Researcher: The target is an acyl carrier protein from Planctomycetota: MQNLNETVLAVVLDVVQDKSPEVEAVRPEQSLVEDLGLGSLDLARIIAKLEMKLSVDPFAELVAVTSIRTPGDLIAAYDKCLSGETSAEEEASEDSPAPRGRSNLASQRELRQKSRGE

The starting nanobody, numbered sequentially along its chain, is: QVQLQESGGGLVQAGDSLRLSCAASGRLSGIDIVGWFRQAPGKEREFVAASGTDPSYGDSVKGRFTISRNNAKNTVYLQMNSLKPEDTAVYYCVAFRFIKIRDSGKLYVRIYWGQGTQVTVSS

Modelled complex:
């Protein structure tokens, strides 16, 4: 966890320093756009480098990239992915009411698999 | 799914130029951002160039390298001029495909990497 935070902040800082060499540190609560002056190309660079360093891509399906406003949001996205959390359908399965006795969420997963296989 | 294959690498002498190509199996016209990274022996993969409205370059290659794309040919290019021994690396093409979920306003991004092409610059 501490290594993840340091890794994300270091990658963000590296990209920020290309535009603003005087910046010495990045904090997790700073806005990537408003505080750090980053654009969509800068975010793409950050995500690419983090995917290479961490071997995961949370933004393919697990976390919408539109939800990312701060380095803290990046940290949370990678933490969710590295901790073994899966897509929203997995989270919905865990929220399924236990008293029902039905496996509606498991059936929903099977239907997605069947539609791709059929 | 986009598959990327680099070509055009090789052995050249310092001061030479070289043009890398990256062929995509899917349509590049649906991809907003393409780019290049490189990895020298014993080093981490580093940013080289990315294309958007305005191209962006790493400090060590500014003024020497130019990124471009041809959507009709489904190809991304990296023109490398005034090559130096420190440019020796495996060069990787990258593409970012944005996936919009119409009803939710959510945007996801898929990252596609090429397999890399070796560039060796002898002194």
């Amino acid at each position: 966890m501490q290594n993840l935070n340091e890794t994300v902040l270091a990658v963000v800082l590296d990209v920020v320093q290309d535009k603003s060499p005087e910046v010495e540190a990045v904090r997790p609560e700073q806005s990537l756009v408003e505080d750090l002056g980053l654009g969509s190309l800068d975010l793409a660079r950050i995500i690419a480098k983090l995917e290479m360093k961490l071997s995961v891509d949370p933004f393919a399906e697990l976390v919408a990239v539109t939800s990312i406003r701060t380095p803290g949001d990046l940290i949370a996205a990678y933490d969710k992915c590295l901790s073994g959390e899966t897509s929203a359908e997995e989270e919905a399965s865990e929220d399924s009411p236990a008293p029902r006795g039905r496996s509606n969420l498991a059936s929903q997963r099977e239907l997605r698999q069947k539609s791709r296989g059929e | 799914q986009v598959q990327l294959q680099e070509s055009g690498g090789g052995l050249v002498q310092a001061g030479d130029s070289l043009r890398l190509s990256c062929a995509a199996s899917g349509r590049l016209s649906g991809i907003d951002i393409v780019g290049w990274f490189r990895q020298a022996p014993g080093k981490e993969r580093e940013f080289v160039a990315a294309s958007g409205t305005d191209p962006s370059y790493g400090d060590s290659v500014k003024g020497r390298f130019t990124i471009s794309r041809n959507n009709a040919k489904n190809t991304v290019y990296l023109q490398m001029n005034s090559l130096k021994p420190e440019d020796t690396a495996v060069y990787y093409c990258v593409a970012f495909r944005f996936i919009k979920i119409r009803d939710s306003g959510k945007l996801y991004v898929r990252i596609y990497w090429g397999q890399g092409t070796q560039v060796t610059v002898s002194s």

Modeller: All structures and outcomes here are computed predictions about the interface, not measurements.

Researcher: What does V109N do in the binder's CDR3?

Modeller: Computed binding goes down sharply. Val109 lies against target Phe59, and their backbones share a hydrogen bond. Asn109 keeps that bond, but its side chain meets target Val65 instead. A polar amide probably sheds water here without finding a partner in this hydrophobic patch.

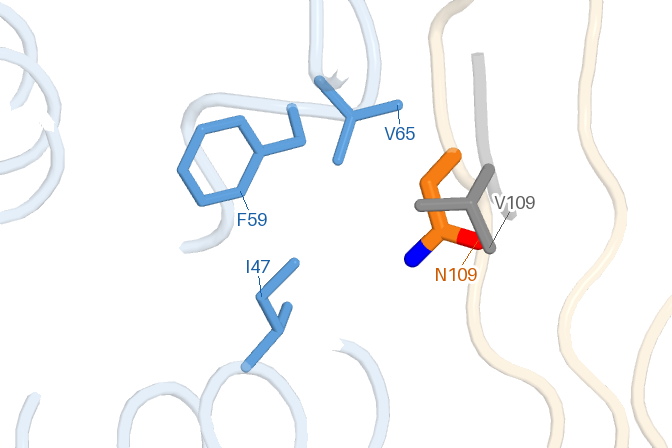
V109N, with the old side chain gray, the new one orange, and target Ile47, Phe59 and Val65 blue. Each close-up shows one of several predicted models, with close polar atoms joined by dashes; the text follows the consensus of the predictions, so the two can differ.

Researcher: And V109I/R110D, in the same loop?

Modeller: This variant is inferior to the starting design by the score. Ile109 keeps the backbone bond and trades side-chain contact with target Phe59 for Val65. Arg110 rests against target Ala60 and hydrogen-bonds to its backbone, whereas Asp110 hardly reaches it. That loss, or adding an acid near an acidic target loop, may be responsible, but neither substitution is isolated.

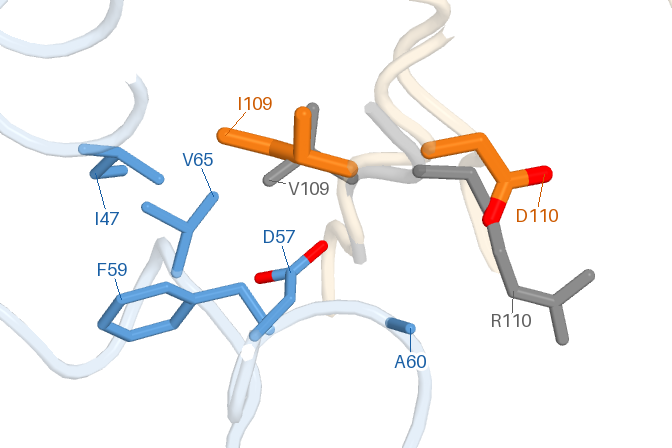
V109I/R110D beside target Ile47, Asp57, Phe59, Ala60 and Val65.

Researcher: What about I33W/G52I, in CDR1 and CDR2?

Modeller: Predicted binding is weaker. Trp33 retains the contact Ile33 makes with target Leu41 and adds Ala44, while binder position 52 only grazes Leu41 either way. The extra bulk may fit awkwardly, though the contacts show no clear cause.

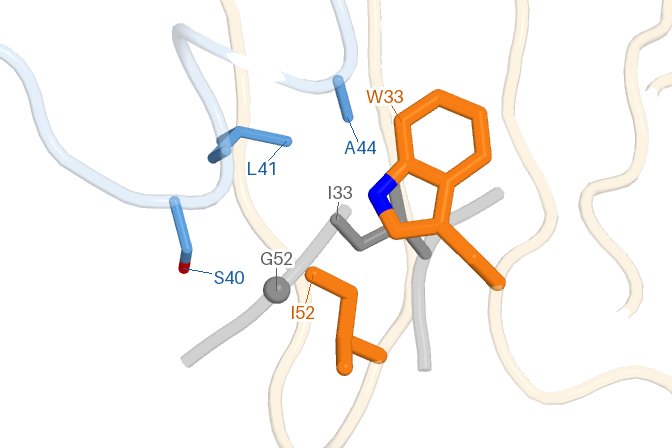
I33W/G52I with target Ser40, Leu41 and Ala44.

Researcher: How does L107S in CDR3 fare?

Modeller: It is predicted to be advantageous and enters the working design. Ser107 gives up leucine's side-chain contacts with target Val65 and Thr66 but preserves the backbone hydrogen bonds to both. This suggests that backbone pairing is what matters here, and that a small polar side chain suits it better.

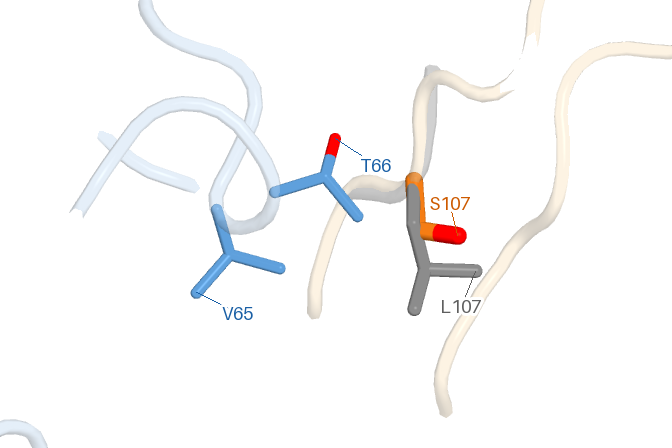
L107S next to target Val65 and Thr66.

Researcher: From there, what follows from I33L/S107G?

Modeller: Predicted binding is much weaker, so Ser107 stays. Leu33 still meets target Leu41 and Gly107 keeps the backbone bonds, but binder Phe98 loses contact with target Val65. Glycine may make CDR3 too flexible, although the reshaped side chain in CDR1 could also contribute.

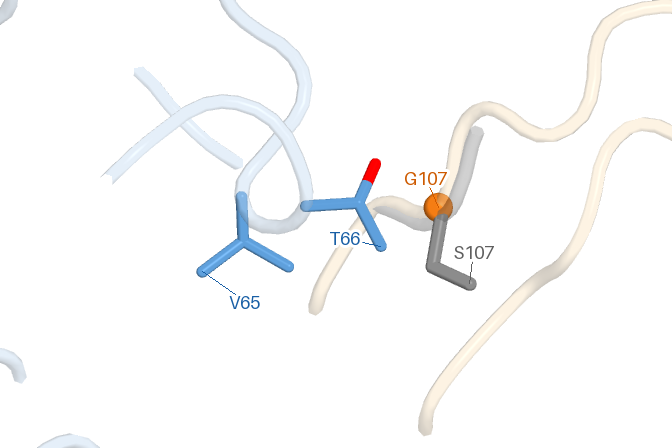
S107G with target Val65 and Thr66.

Researcher: What of A50P/S51I in CDR2?

Modeller: The pair is expected to hurt. Position 50 loses its faint contact with target Leu41, position 51 remains marginal, and the binder shifts. It gains contacts with target Ala44, Ile47 and Ala60, but its Ile33, Phe98 and Val109 side chains leave target Leu41, Val65 and Phe59, respectively. Proline's rigid backbone or isoleucine's bulk might distort the strand supporting this face.

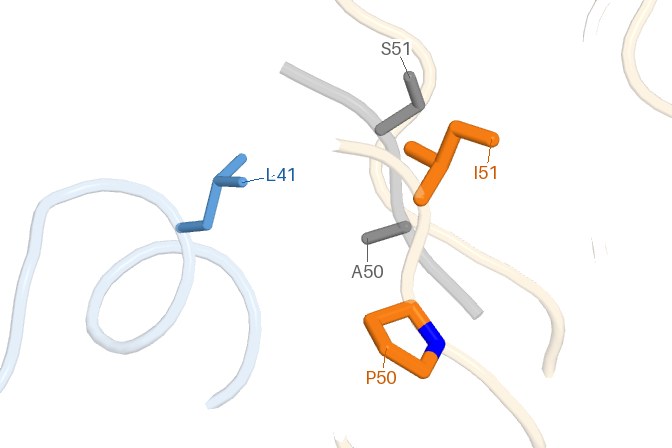
A50P/S51I near target Leu41.

Researcher: And D54E, also in CDR2?

Modeller: Computed binding is essentially unchanged, and the substitution is not kept. Either acid only brushes target Leu41, so the extra length seems to find nothing useful.

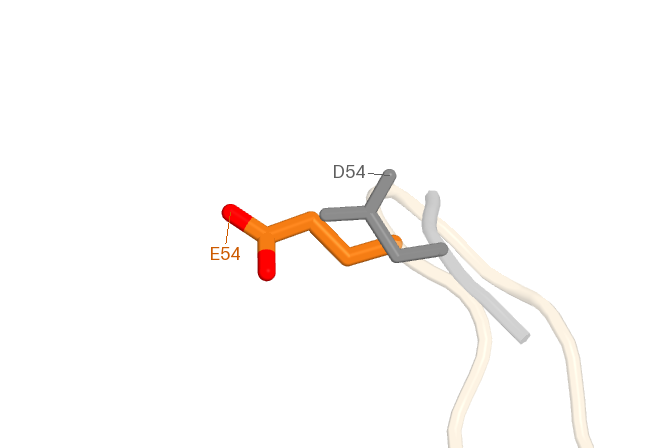
D54E, with no target residue close enough to be drawn.

Researcher: What happens with K106R in CDR3?

Modeller: It is predicted to be tolerated, with no gain, so Lys106 stays. Both long, positive side chains lie against target Ala64 and appear to do the same job.

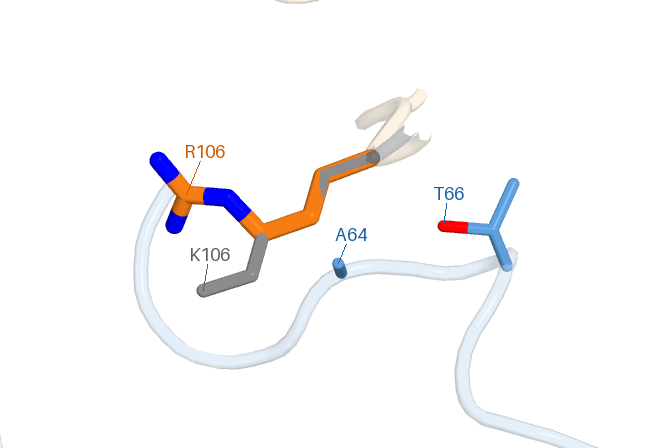
K106R beside target Ala64 and Thr66.

Researcher: What does V109L do?

Modeller: Computed binding goes up, and Leu109 joins Ser107 in the working design. Valine's side chain touches target Phe59 and Val65; leucine's touches Ile47 and Val65, with the backbone bond to Phe59 intact. Its longer reach probably fills the hydrophobic patch better, which fits the poor result with polar asparagine. The gain comes despite binder Trp113 losing its hydrogen bond to target Glu51.

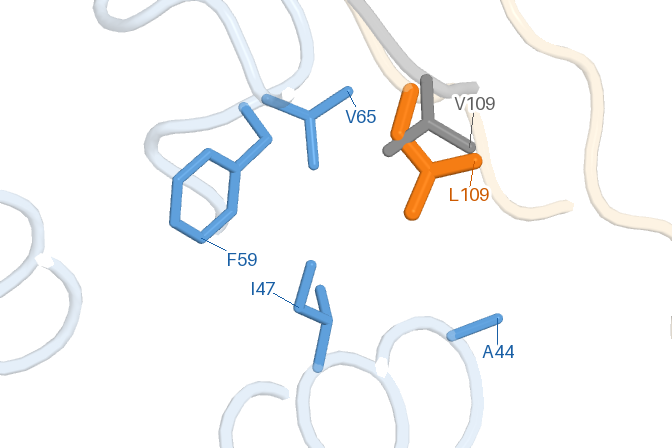
V109L among target Ala44, Ile47, Phe59 and Val65, with the old binder laid onto the new pose.

Researcher: How about D54E/I101Y, spanning CDR2 and CDR3?

Modeller: The variant is level with the working design by the score and is set aside. Glu54 loses aspartate's glancing contact with target Leu41, and neither isoleucine nor tyrosine at 101 engages the target consistently. Binder Leu109 picks up target Ala44 without evident benefit.

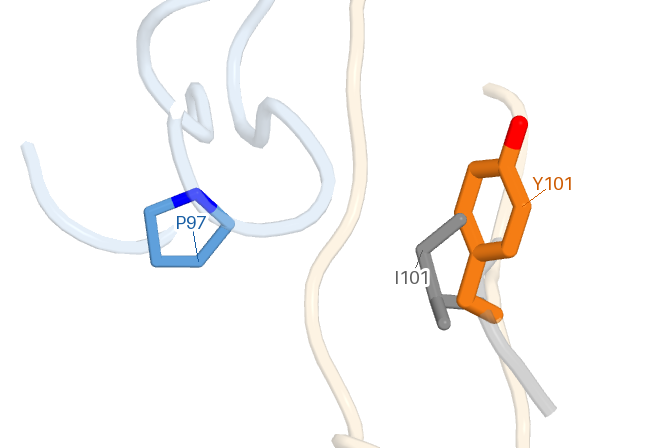
I101Y with target Pro97.

Researcher: And Y108G/L109V in CDR3?

Modeller: This is predicted to be severely damaging. In the working design, Tyr108 spreads across target Phe59, Ala60, Glu61, Val63 and Ala64, while Leu109 reaches Ile47 and Val65. The variant cannot be placed reliably on the target, so its contacts are unknown. It removes the ring and undoes a favorable substitution, and both may matter.

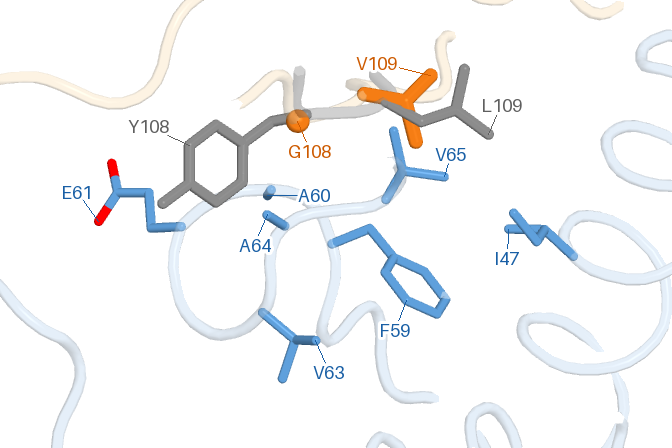
Y108G/L109V with target Ile47, Phe59, Ala60, Glu61, Val63, Ala64 and Val65.

Researcher: What does Y108G do alone?

Modeller: Computed binding falls steeply even with Leu109 present. Gly108 merely skims target Phe59 and Val65, and the binder moves. Its Ser56 and Arg110 no longer rest against target Leu41 and Ala60, respectively, though its Ile101 reaches Ala64. The broad tyrosine ring appears to anchor CDR3 on the target loop, and it stays.

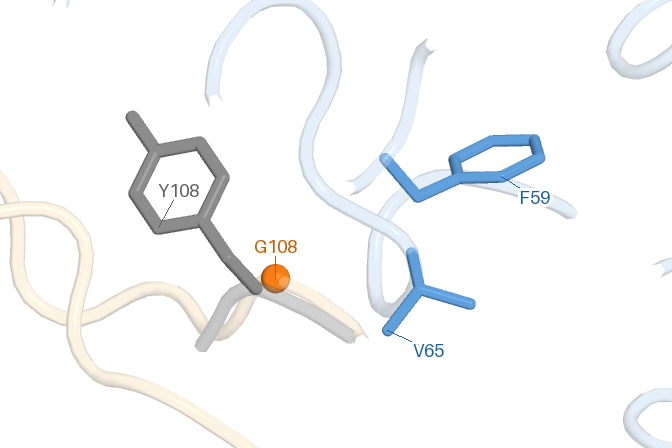
Y108G near target Phe59 and Val65, with the old binder superimposed on the new pose.

Researcher: What about D59N in CDR2?

Modeller: Predicted binding stays about the same. Binder Asp59 sits near target Asp18, negative against negative, while neutral Asn59 makes only slight contact with it. The repulsion may be too weak or too well screened by water to matter, and Asp59 remains.

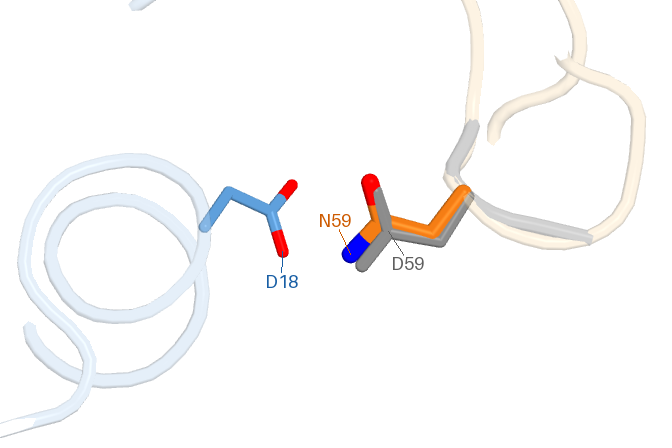
D59N beside target Asp18, with the old binder laid onto the new pose.

Researcher: And D54E/P55T, in the same loop?

Modeller: This variant is superior by the score and becomes the working design. Asp54 only grazes target Leu41, whereas Glu54 approaches the like-charged Asp42. Position 55 has no stable contact before or after, so the local contacts do not explain the gain. Elsewhere, binder Trp113 regains its hydrogen bond to target Glu51. Replacing proline may let the loop settle differently, and D54E alone makes no difference in an earlier design, but without a P55T-only variant the credit belongs to the pair.

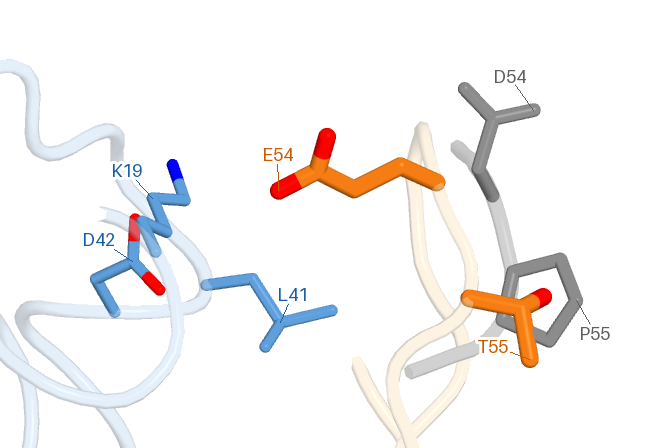
D54E/P55T near target Lys19, Leu41 and Asp42, with the old binder overlaid on the new pose.

Researcher: What does T53D/D59N do in that CDR2?

Modeller: It is predicted to be tolerated but brings no advantage, and is not carried forward. Position 53 has no lasting target contact as either residue, and Asn59 again removes the like-charge pairing with target Asp18. Binder Ile111 gains contact with target Ala48, while Trp113 loses its bond to target Glu51.

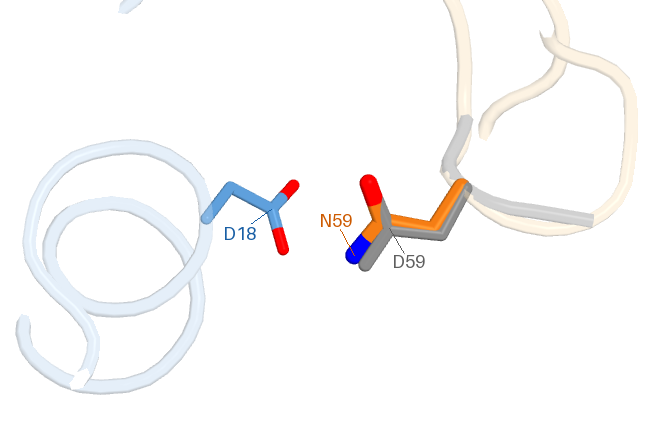
D59N with target Asp18, the old binder superimposed on the new pose.

Researcher: Which design comes out best overall?

Modeller: The one carrying D54E/P55T/L107S/V109L. Its interface is modelled with confidence, and its predicted binding is much stronger than that of the starting design: QVQLQESGGGLVQAGDSLRLSCAASGRLSGIDIVGWFRQAPGKEREFVAASGTETSYGDSVKGRFTISRNNAKNTVYLQMNSLKPEDTAVYYCVAFRFIKIRDSGKSYLRIYWGQGTQVTVSS

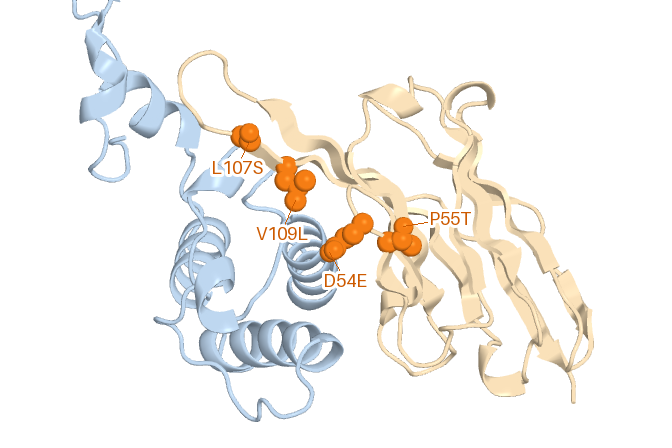
The whole final complex, with the target pale blue, the binder pale orange and the side chains that differ from the start as orange spheres.

Researcher: So what does this target want from a binder?

Modeller: The predictions favor a CDR3 that runs along the target from Phe59 to Thr66, held by backbone hydrogen bonds from binder positions 107 and 109. They prefer a small serine at 107, a broad tyrosine ring at 108 and a hydrophobic leucine at 109 that reaches target Ile47 and Val65. In the best design, Arg110 also bonds to the backbone of target Ala60 and forms a salt bridge with Glu61.

The target's helices are covered mostly by hydrophobic side chains: binder Ile33 and Ala50 meet target Leu41, while binder Phe37, Phe96 and Trp113 gather around target Ala48. Binder Glu44 pairs with target Lys53. Those aromatic contacts and that salt bridge are modelled, but no substitution probes them. In CDR2, Glu54 and Thr55 are favored together.

The predictions argue most directly against glycine at 108 and polar asparagine at 109. They also disfavor, as pairs, V109I/R110D, I33W/G52I, I33L/S107G and A50P/S51I. Neutralizing binder Asp59 or swapping lysine for arginine at 106 is expected to offer little.